Q: The target is the putative N-acetyltransferase YjaB from Actinomycetes.

Target sequence: MTSSPRHDADLAGRPETPRVRRATAADGEAVTAVFLASRAAALPYLPRLHSDEQTRAWIEAVVLPGSTVWVAELGDPAEVVGFAALDGTVLDHLYLRPDVRRRGIGTALLETVREASPGRLSLHVFQRNTGARAFYERHGFLAGEFDDGSRNEENEPDVTYHWTAG

Starting minibinder sequence: MLSPLAYANYIFEKAKKNPSSKPEDKEEFEKYVRKYIAEHGPYRYGFLESYHIIENEKDIQKYVELAFRIFNKLIELEKQ

Modelled complex:
């Protein structure tokens, strides 16, 4: 066998589809890393209200135990590259590592959430997060209530989106 | 008046000096959040686009409970 080592390494590191699975408590660090990286890339204009340590504590003590969470994994060994959190009918979170956007991973997570939902979902998006808004609108969500942001901790205008199966 | 987030950070730092946080600290935070909402209206608690509107007694009690869960987890993580 005389294959080039560079070619073998490239092939081994790039699986074609994400694996979506339920998160466990052991995913806390990885989910936190995705959350922080995604926010830094997509929402640089938001005030920094929470330390990285506070965010990890919140993910581990509140998000993971208090909602239904899935992670998306890529590669071998598997890396967590995205997650979604569903609380009843509210999609609280859907985040991807910035380097894996536009590869269908967000859609895979959203479809998993829809299948687990009672046939309707709602979520909040900052009005300036045009990428997220375009994503949800493309997937059949409709904008409903607009808010000036005075009642959220970031003081950033948001909008509520709704989806119904059907 | 400090936001509930800023006050929670104050309580956390205070409790680090006294790790056996007393029930009155939690009750004091609850009173603070109640006063803040009375003066400024409903408060959204959350990270990023995940919002929990805090506007009635049930919401206040839930928020206070969550804040202290985060506090206790922070203490645990600092020991690692």
């Amino acid at each position: 066998m005389t294959s080039s080592p560079r070619h073998d390494a490239d092939l081994a590191g790039r699986p074609e589809t994400p694996r979506v699975r339920r998160a466990t408590a052991a995913d806390g660090e990885a989910v936190t890393a995705v959350f922080l990286a995604s926010r830094a890339a997509a929402l640089p204009y938001l005030p920094r209200l929470h330390s990285d340590e506070q965010t990890r504590a919140w993910i581990e003590a509140v998000v993971l135990p208090g909602s239904t969470v899935w992670v998306a994994e890529l590669g071998d060994p598997a890396e967590v590259v995205g997650f979604a959190a569903l609380d009843g009918t509210v999609l609280d979170h859907l985040y991807l590592r910035p380097d894996v956007r536009r590869r269908g991973i967000g859609t895979a997570l959203l479809e998993t959430v829809r299948e687990a939902s009672p046939g309707r979902l709602s979520l909040h998006v900052f009005q300036r997060n045009t990428g997220a808004r375009a994503f949800y609108e493309r997937h059949g969500f409709l904008a409903g209530e607009f808010d000036d942001g005075s009642r959220n901790e970031e003081n950033e205008p948001d909008v509520t989106y709704h989806w119904t199966a059907g | 008046m400090l936001s509930p987030l800023a006050y929670a950070n104050y309580i956390f730092e205070k409790a680090k000096k006294n790790p056996s946080s007393k029930p009155e600290d939690k009750e004091e935070f609850e009173k603070y959040v109640r006063k803040y909402i009375a003066e400024h209206g409903p408060y959204r608690y959350g990270f990023l686009e995940s919002y929990h509107i805090i506007e009635n007694e049930k919401d206040i009690q839930k928020y206070v409970e969550l804040a202290f869960r985060i506090f206790n987890k922070l203490i645990e993580l600092e020991k690692q």

A: All structures and binding changes discussed here are computed predictions, not laboratory measurements.

Q: What does L5A+F47I do to the binder?

A: Predicted binding is weaker. Binder Leu5, in helix 1, rests against target Leu49 and His50, whereas Ala5 has no lasting contact. In strand 1, Phe47 touches target His50, Thr55 and Trp58, but Ile47 keeps only Trp58. Binder Arg44 also loses its salt bridges to target Asp147 and Asp158. Either smaller side chain could be responsible. The starting design remains the parent.

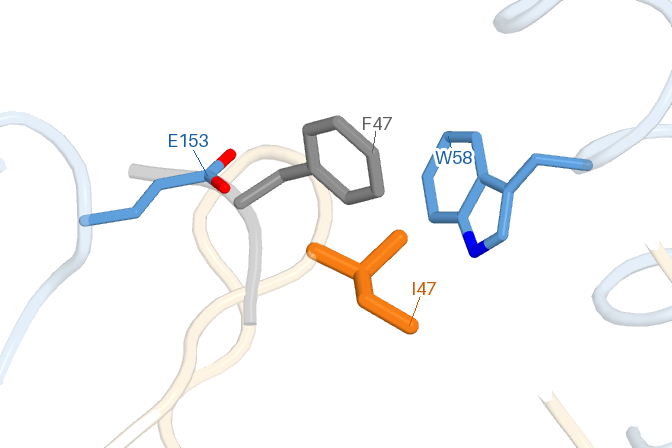
F47I near target Trp58 and Glu153, with the old side chain gray, the new one orange and target residues blue. Only one of the repeated predictions is pictured each time, with dashes for its possible hydrogen bonds; the text follows the consensus of the predictions, so the two can differ.

Q: What about I70L, in helix 3?

A: It is predicted to be damaging and is dropped. Ile70 lies against target Trp58 and Val62. The mutant cannot be placed reliably on the target, so its contacts are unknown. Since leucine is similarly hydrophobic, side-chain shape may matter here.

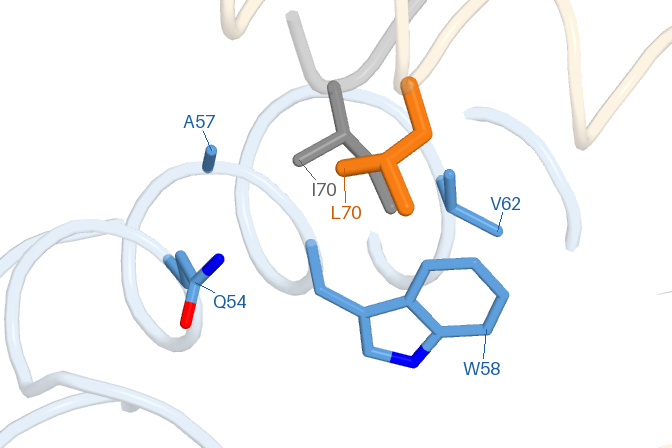
I70L with target Gln54, Ala57, Trp58 and Val62.

Q: How does Y51K, in strand 2, fare?

A: It is predicted to be tolerated, with no gain, so the parent stays. Tyr51 contacts target His124, Asn152 and Asp158, while lysine retains only His124. The contacts do not explain why that loss costs so little.

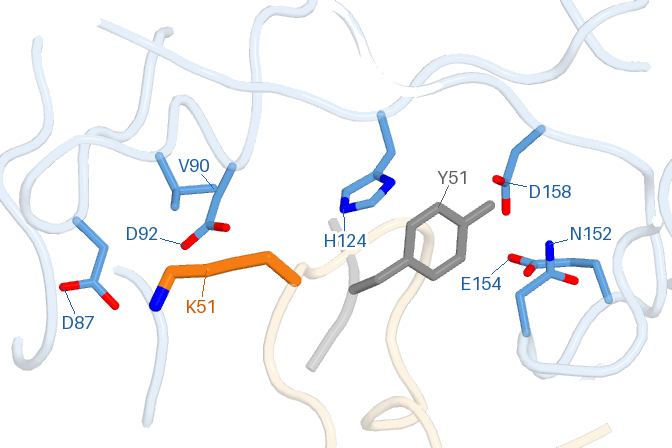
Y51K among target residues including His124, Asn152 and Asp158.

Q: And F47Y+Y51R?

A: The modelled interface improves, and this mutant becomes the parent. Tyr47 gives up target His50 and Thr55 but stays against Trp58 and adds a hydrogen bond to it. Arg51 forms salt bridges with target Asp147 and Asp158, which binder Arg44 relinquishes, although it also sits near the positive target Arg151.

The binder shifts as well: its Ser3 gains a hydrogen bond to target Glu153, its Leu5 meets target Gln54, and its Arg69 loses a hydrogen bond to the target Ala61 backbone. The new polar contacts may help, but neither mutation can be credited alone.

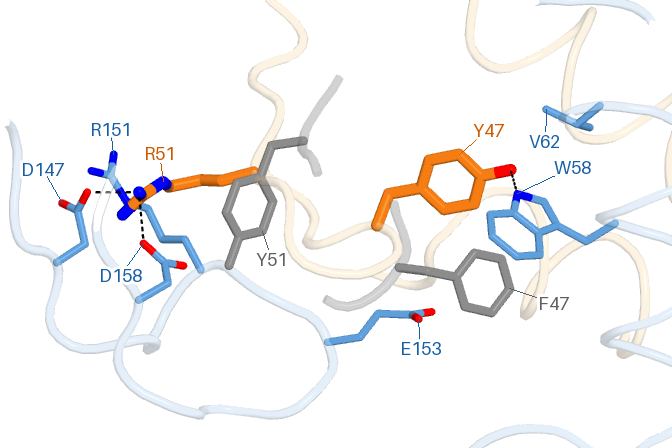
F47Y+Y51R with target Trp58, Asp147, Arg151 and Asp158.

Q: What happens with K73N, in helix 3?

A: Predicted binding is much weaker, so Lys73 stays. The lysine lies along target Ala57, Glu60 and Ala61 and forms a salt bridge with Glu60. Asparagine hydrogen-bonds to Glu60 and the Ala57 backbone, but it is shorter and uncharged. The binder moves, separating its Ser3 from target Glu153. Hydrogen bonds apparently cannot replace the lysine's charge and reach.

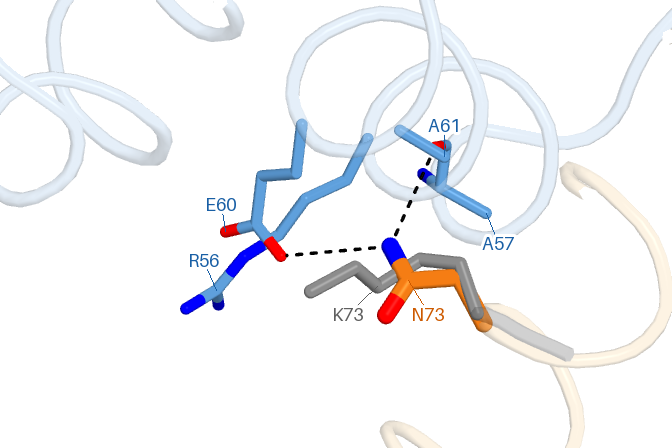
K73N beside target Arg56, Ala57, Glu60 and Ala61.

Q: What is the effect of E49K+E78D?

A: Predicted binding is about the same, and neither mutation is kept. In the binder loop between the strands, Lys49 loses the salt bridge that Glu49 makes with target Arg39, but preserves the hydrogen bond to target Tyr95 and the packing against Phe126. In helix 3, Glu78 only grazes target Glu53, and Asp78 makes no consistent contact. The salt bridge seems dispensable in this combination.

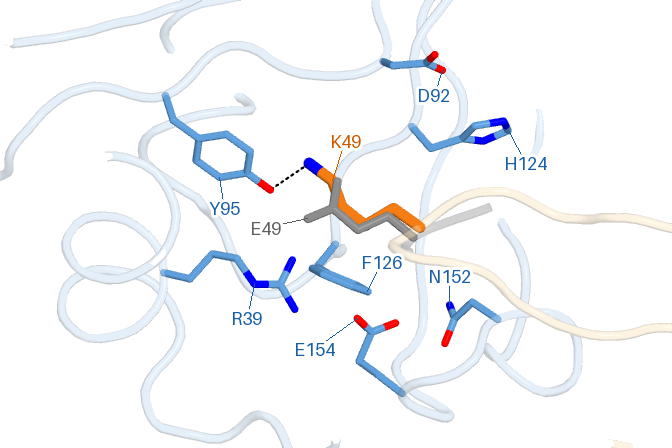
E49K with target residues including Arg39, Tyr95 and Phe126.

Q: How about R51V+L77G?

A: This pair is predicted to destabilize the complex severely and is discarded. Valine cannot supply Arg51's salt bridges to target Asp147 and Asp158. Glycine removes the helix 3 side chain that covers target Arg56 and Ala57, and it generally weakens helices. These are only possible causes, since no dependable binding arrangement emerges for the mutant.

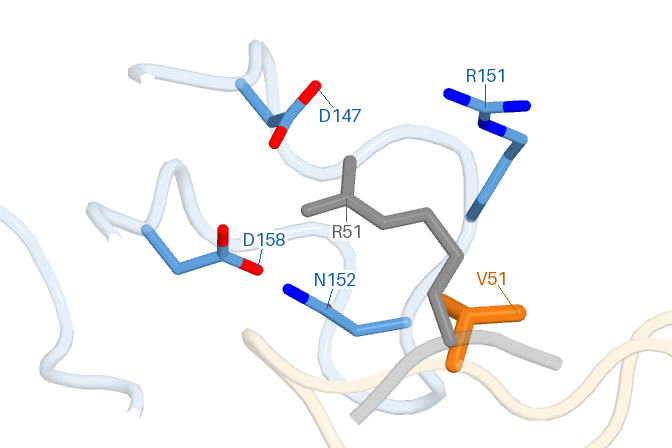
R51V overlaid on the parent's pose, near target Asp147, Arg151, Asn152 and Asp158.

Q: What does N9S do in helix 1?

A: It is expected to enhance affinity and is carried forward. Asn9 both touches and hydrogen-bonds to target Gln54, while serine keeps the contact without the bond. Elsewhere, binder Ser50 gains a hydrogen bond to target Asp92, and binder Leu77 reaches target Glu53. The local change does not explain the gain, but a smaller residue may let the rest of the interface settle.

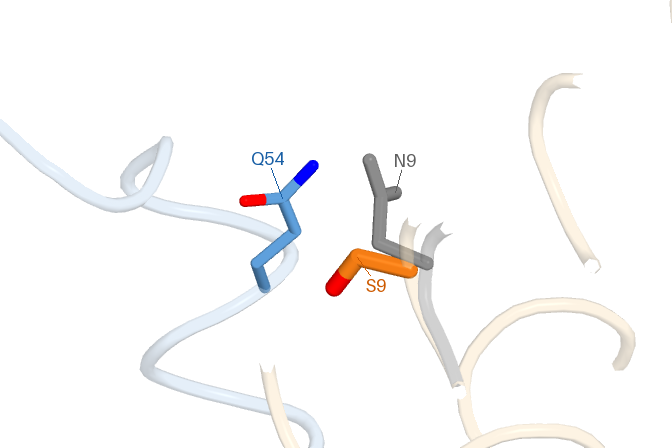
N9S next to target Gln54.

Q: And S50E+L77E?

A: The modelled interface deteriorates sharply, so the parent is unchanged. In strand 2, Glu50 hydrogen-bonds to target His93 but puts a negative charge beside Asp92, the serine's former partner. Glu77 abandons the leucine's packing against target Glu53, Arg56 and Ala57 and sits near Glu60. Both mutations bring acid close to acid, so repulsion is plausible at either site.

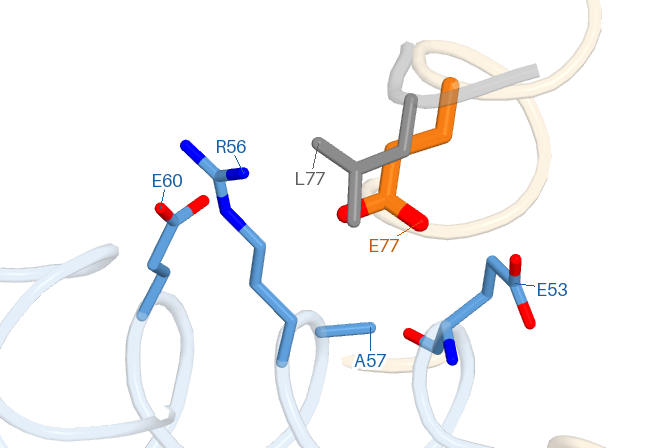
L77E with target Glu53, Arg56, Ala57 and Glu60.

Q: What about Q80F, at the binder's C-terminus?

A: It is expected to reduce affinity and is not adopted. Gln80 just brushes target Arg56, and phenylalanine finds no stable partner. The backbone of binder Leu48 gains a hydrogen bond to target Glu153, so the contacts give no clear reason for the decline.

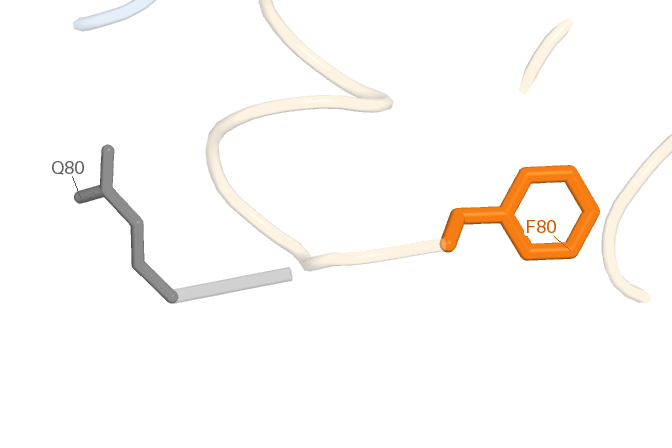
Q80F, with no target residue near enough to be drawn.

Q: How does S3Y+L74K turn out?

A: It is predicted to be highly damaging, and both mutations are dropped. Tyr3, in the binder's N-terminal loop, loses the serine's hydrogen bond and packing with target Glu153. In helix 3, Leu74 contacts target Glu53, Gln54 and Ala57, whereas lysine misses Ala57. Binder Tyr47 also loses its hydrogen bond to target Trp58. New contacts, including binder Leu2 against Trp58, apparently do not compensate, and the two mutations' effects cannot be separated.

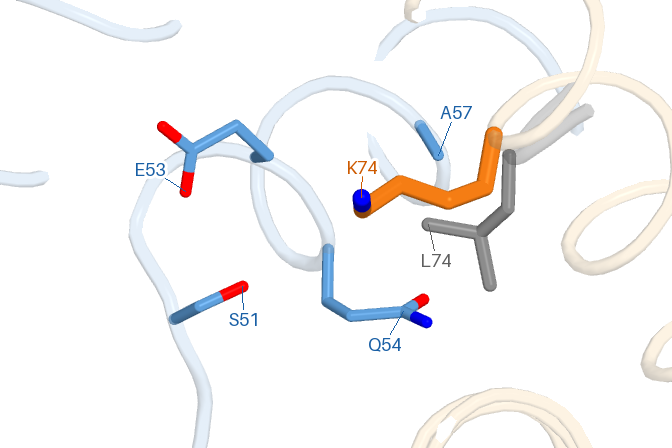
L74K near target Ser51, Glu53, Gln54 and Ala57.

Q: What happens with L48Y+R51Y?

A: Predicted binding is stronger, making this the new parent. In the loop between the strands, the parent's Leu48 touches only target Trp58. The larger Tyr48 fits among target Phe35, Arg39, His50, Thr55 and Trp58 and hydrogen-bonds to Thr55. The restored Tyr51 trades the arginine's salt bridges for hydrogen bonds to target Asn152 and Asp158, still lying against His124 and Arg151.

Binder Gly46 adds a backbone hydrogen bond with target Glu153, while binder Tyr47 loses its bond to Trp58. A ring with a polar tip seems to suit both partly polar sites, though each mutation's share is unknown.

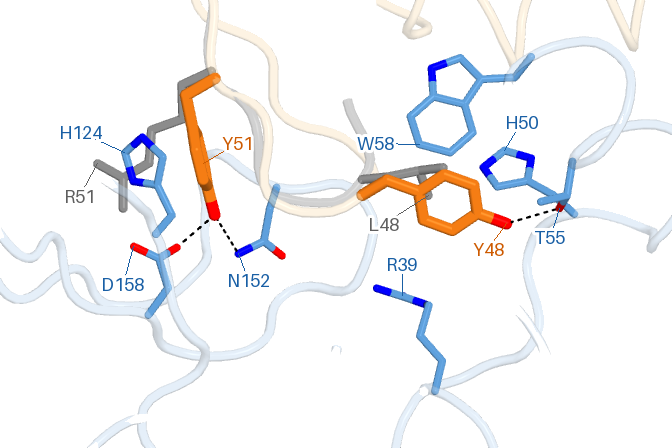
L48Y+R51Y with target Arg39, His50, Thr55, Trp58, His124, Asn152 and Asp158.

Q: And Y51T?

A: The modelled interface deteriorates, so Tyr51 is retained. Threonine touches target Arg151 and hydrogen-bonds to its backbone, but loses His124, Asn152 and Asp158. The bond between binder Gly46 and target Glu153 also disappears. Given that lysine is tolerated here in the starting design, reach may matter more than the ring itself.

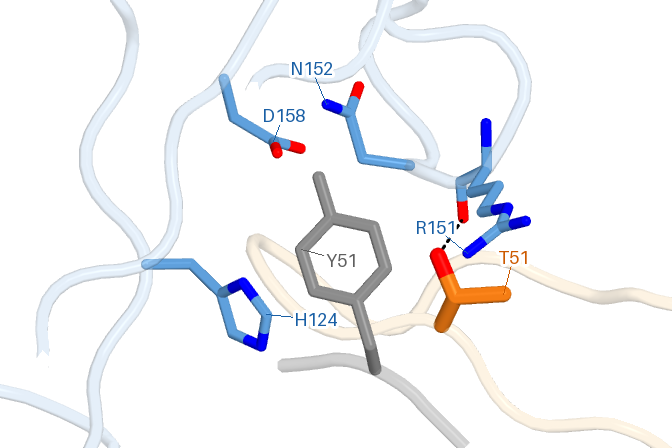
Y51T beside target His124, Arg151, Asn152 and Asp158.

Q: What does E13R, in helix 1, do?

A: It is expected to reduce affinity greatly and is rejected. Glu13 has only marginal contact with target Gln54, and arginine has no persistent contact at all. The interface contacts leave this large effect unexplained.

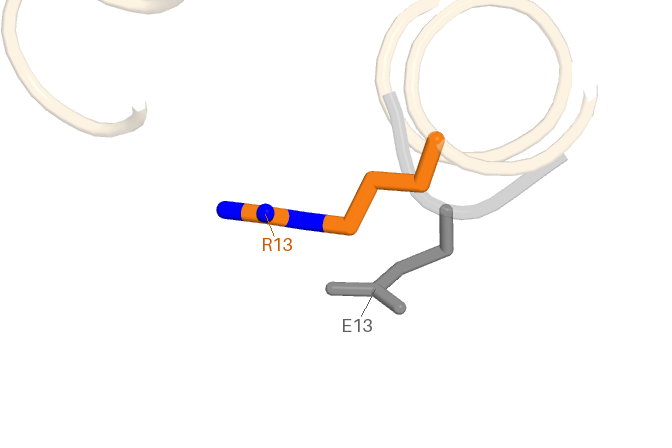
E13R, with no target residue within drawing range.

Q: How about L74H?

A: Predicted binding is far weaker, and Leu74 stays. Histidine keeps target Glu53 but loses Gln54 and Ala57. Binder Ser3 also loses its hydrogen bond to target Glu153, and binder Leu5 leaves target Gln54 and Trp58. Both histidine and lysine at position 74 miss Ala57, suggesting that this small nonpolar patch prefers an aliphatic partner.

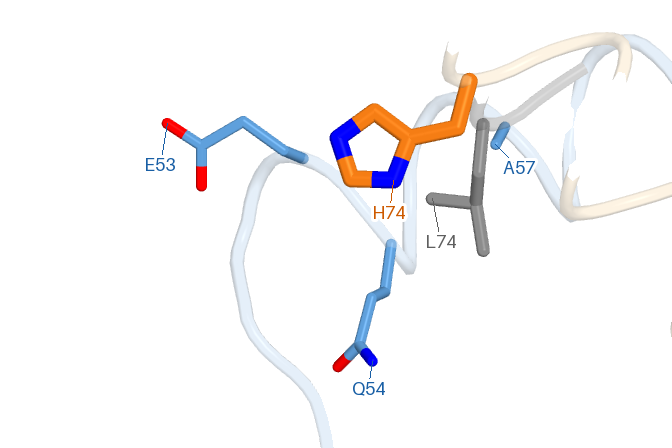
L74H with target Glu53, Gln54 and Ala57.

Q: What is the outcome for I70Y?

A: It is predicted to destabilize the complex markedly, so Ile70 is kept. Tyrosine still meets target Trp58, but exchanges Val62 for Gln54 and Ala57. Binder Leu5 and Ser9 lose Gln54, and binder Gly46 loses its backbone bond with target Arg151, although binder Arg44 regains a salt bridge to target Asp158. Together with I70L, this suggests a site suited to isoleucine's compact, branched shape.

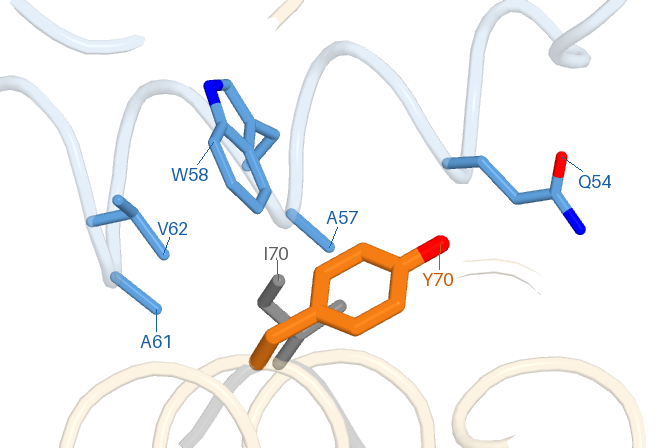
I70Y among target Gln54, Ala57, Trp58, Ala61 and Val62.

Q: And S50E+Y51R?

A: The pair is predicted to be damaging and is not kept. Glu50 again swaps the serine's hydrogen bond to target Asp92 for one to His93, leaving two negative charges close together. Arg51 replaces the tyrosine's hydrogen bonds with salt bridges to target Asp147 and Asp158, but lies near the like-charged Arg151, whose backbone bond with binder Gly46 is lost. Either mutation could contribute.

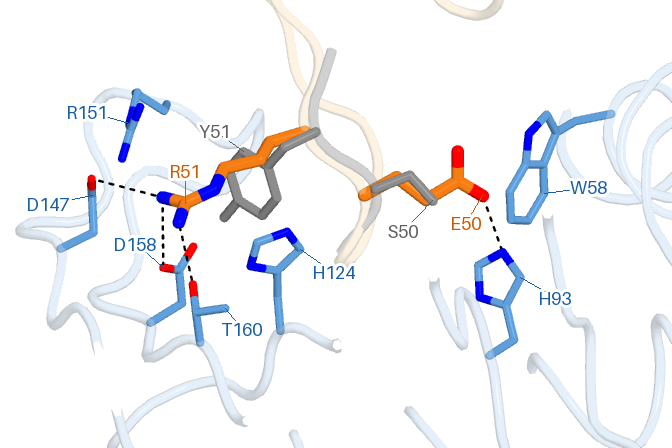
S50E+Y51R with target residues including His93, Asp147, Arg151 and Asp158.

Q: Which design is best overall?

A: The one carrying N9S+F47Y+L48Y, with position 51 back at its original tyrosine. Its predicted binding is much stronger than the starting design's, and its interface is modelled with confidence.

Final sequence: MLSPLAYASYIFEKAKKNPSSKPEDKEEFEKYVRKYIAEHGPYRYGYYESYHIIENEKDIQKYVELAFRIFNKLIELEKQ

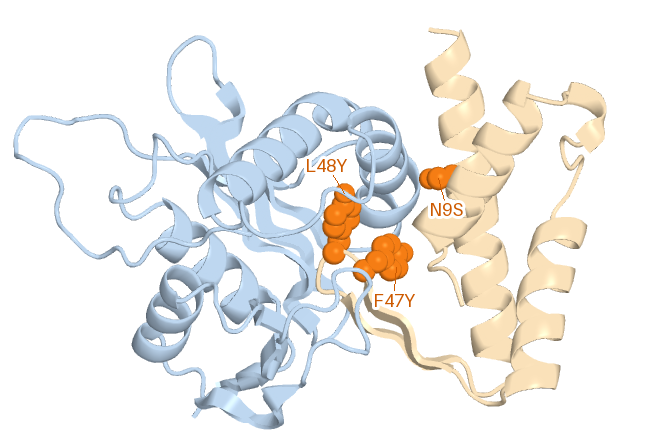
The whole final complex, with the target pale blue, the binder pale orange and side chains that differ from the start as orange spheres.

Q: What does this target want from a binder?

A: Along the target helix from Glu53 to Val62, the predictions favor aliphatic packing and a complementary charge. Binder Ile70 sits on Trp58 and Val62, binder Leu74 and Leu77 surround Ala57, and binder Lys73 pairs with Glu60.

In the binder's strands and connecting loop, they favor tyrosines at 47, 48 and 51, although the gains involving these come from paired mutations. Tyr47 lies on target Trp58, Tyr48 fills the site around target Phe35 and Thr55, and Tyr51 reaches target His124, Asn152 and Asp158. Small binder residues complete the interface: Gly46 pairs with the target backbone, and Ser3, Ser9 and Ser50 meet target Glu153, Gln54 and Asp92, respectively.

The predictions disfavor reshaping binder Ile70, making position 74 polar, shortening position 51, and replacing Lys73 with a short neutral residue. Acids at binder positions 50 and 77 also look unfavorable, on the evidence of double mutants. Even peripheral positions call for care, since E13R and Q80F both weaken predicted binding.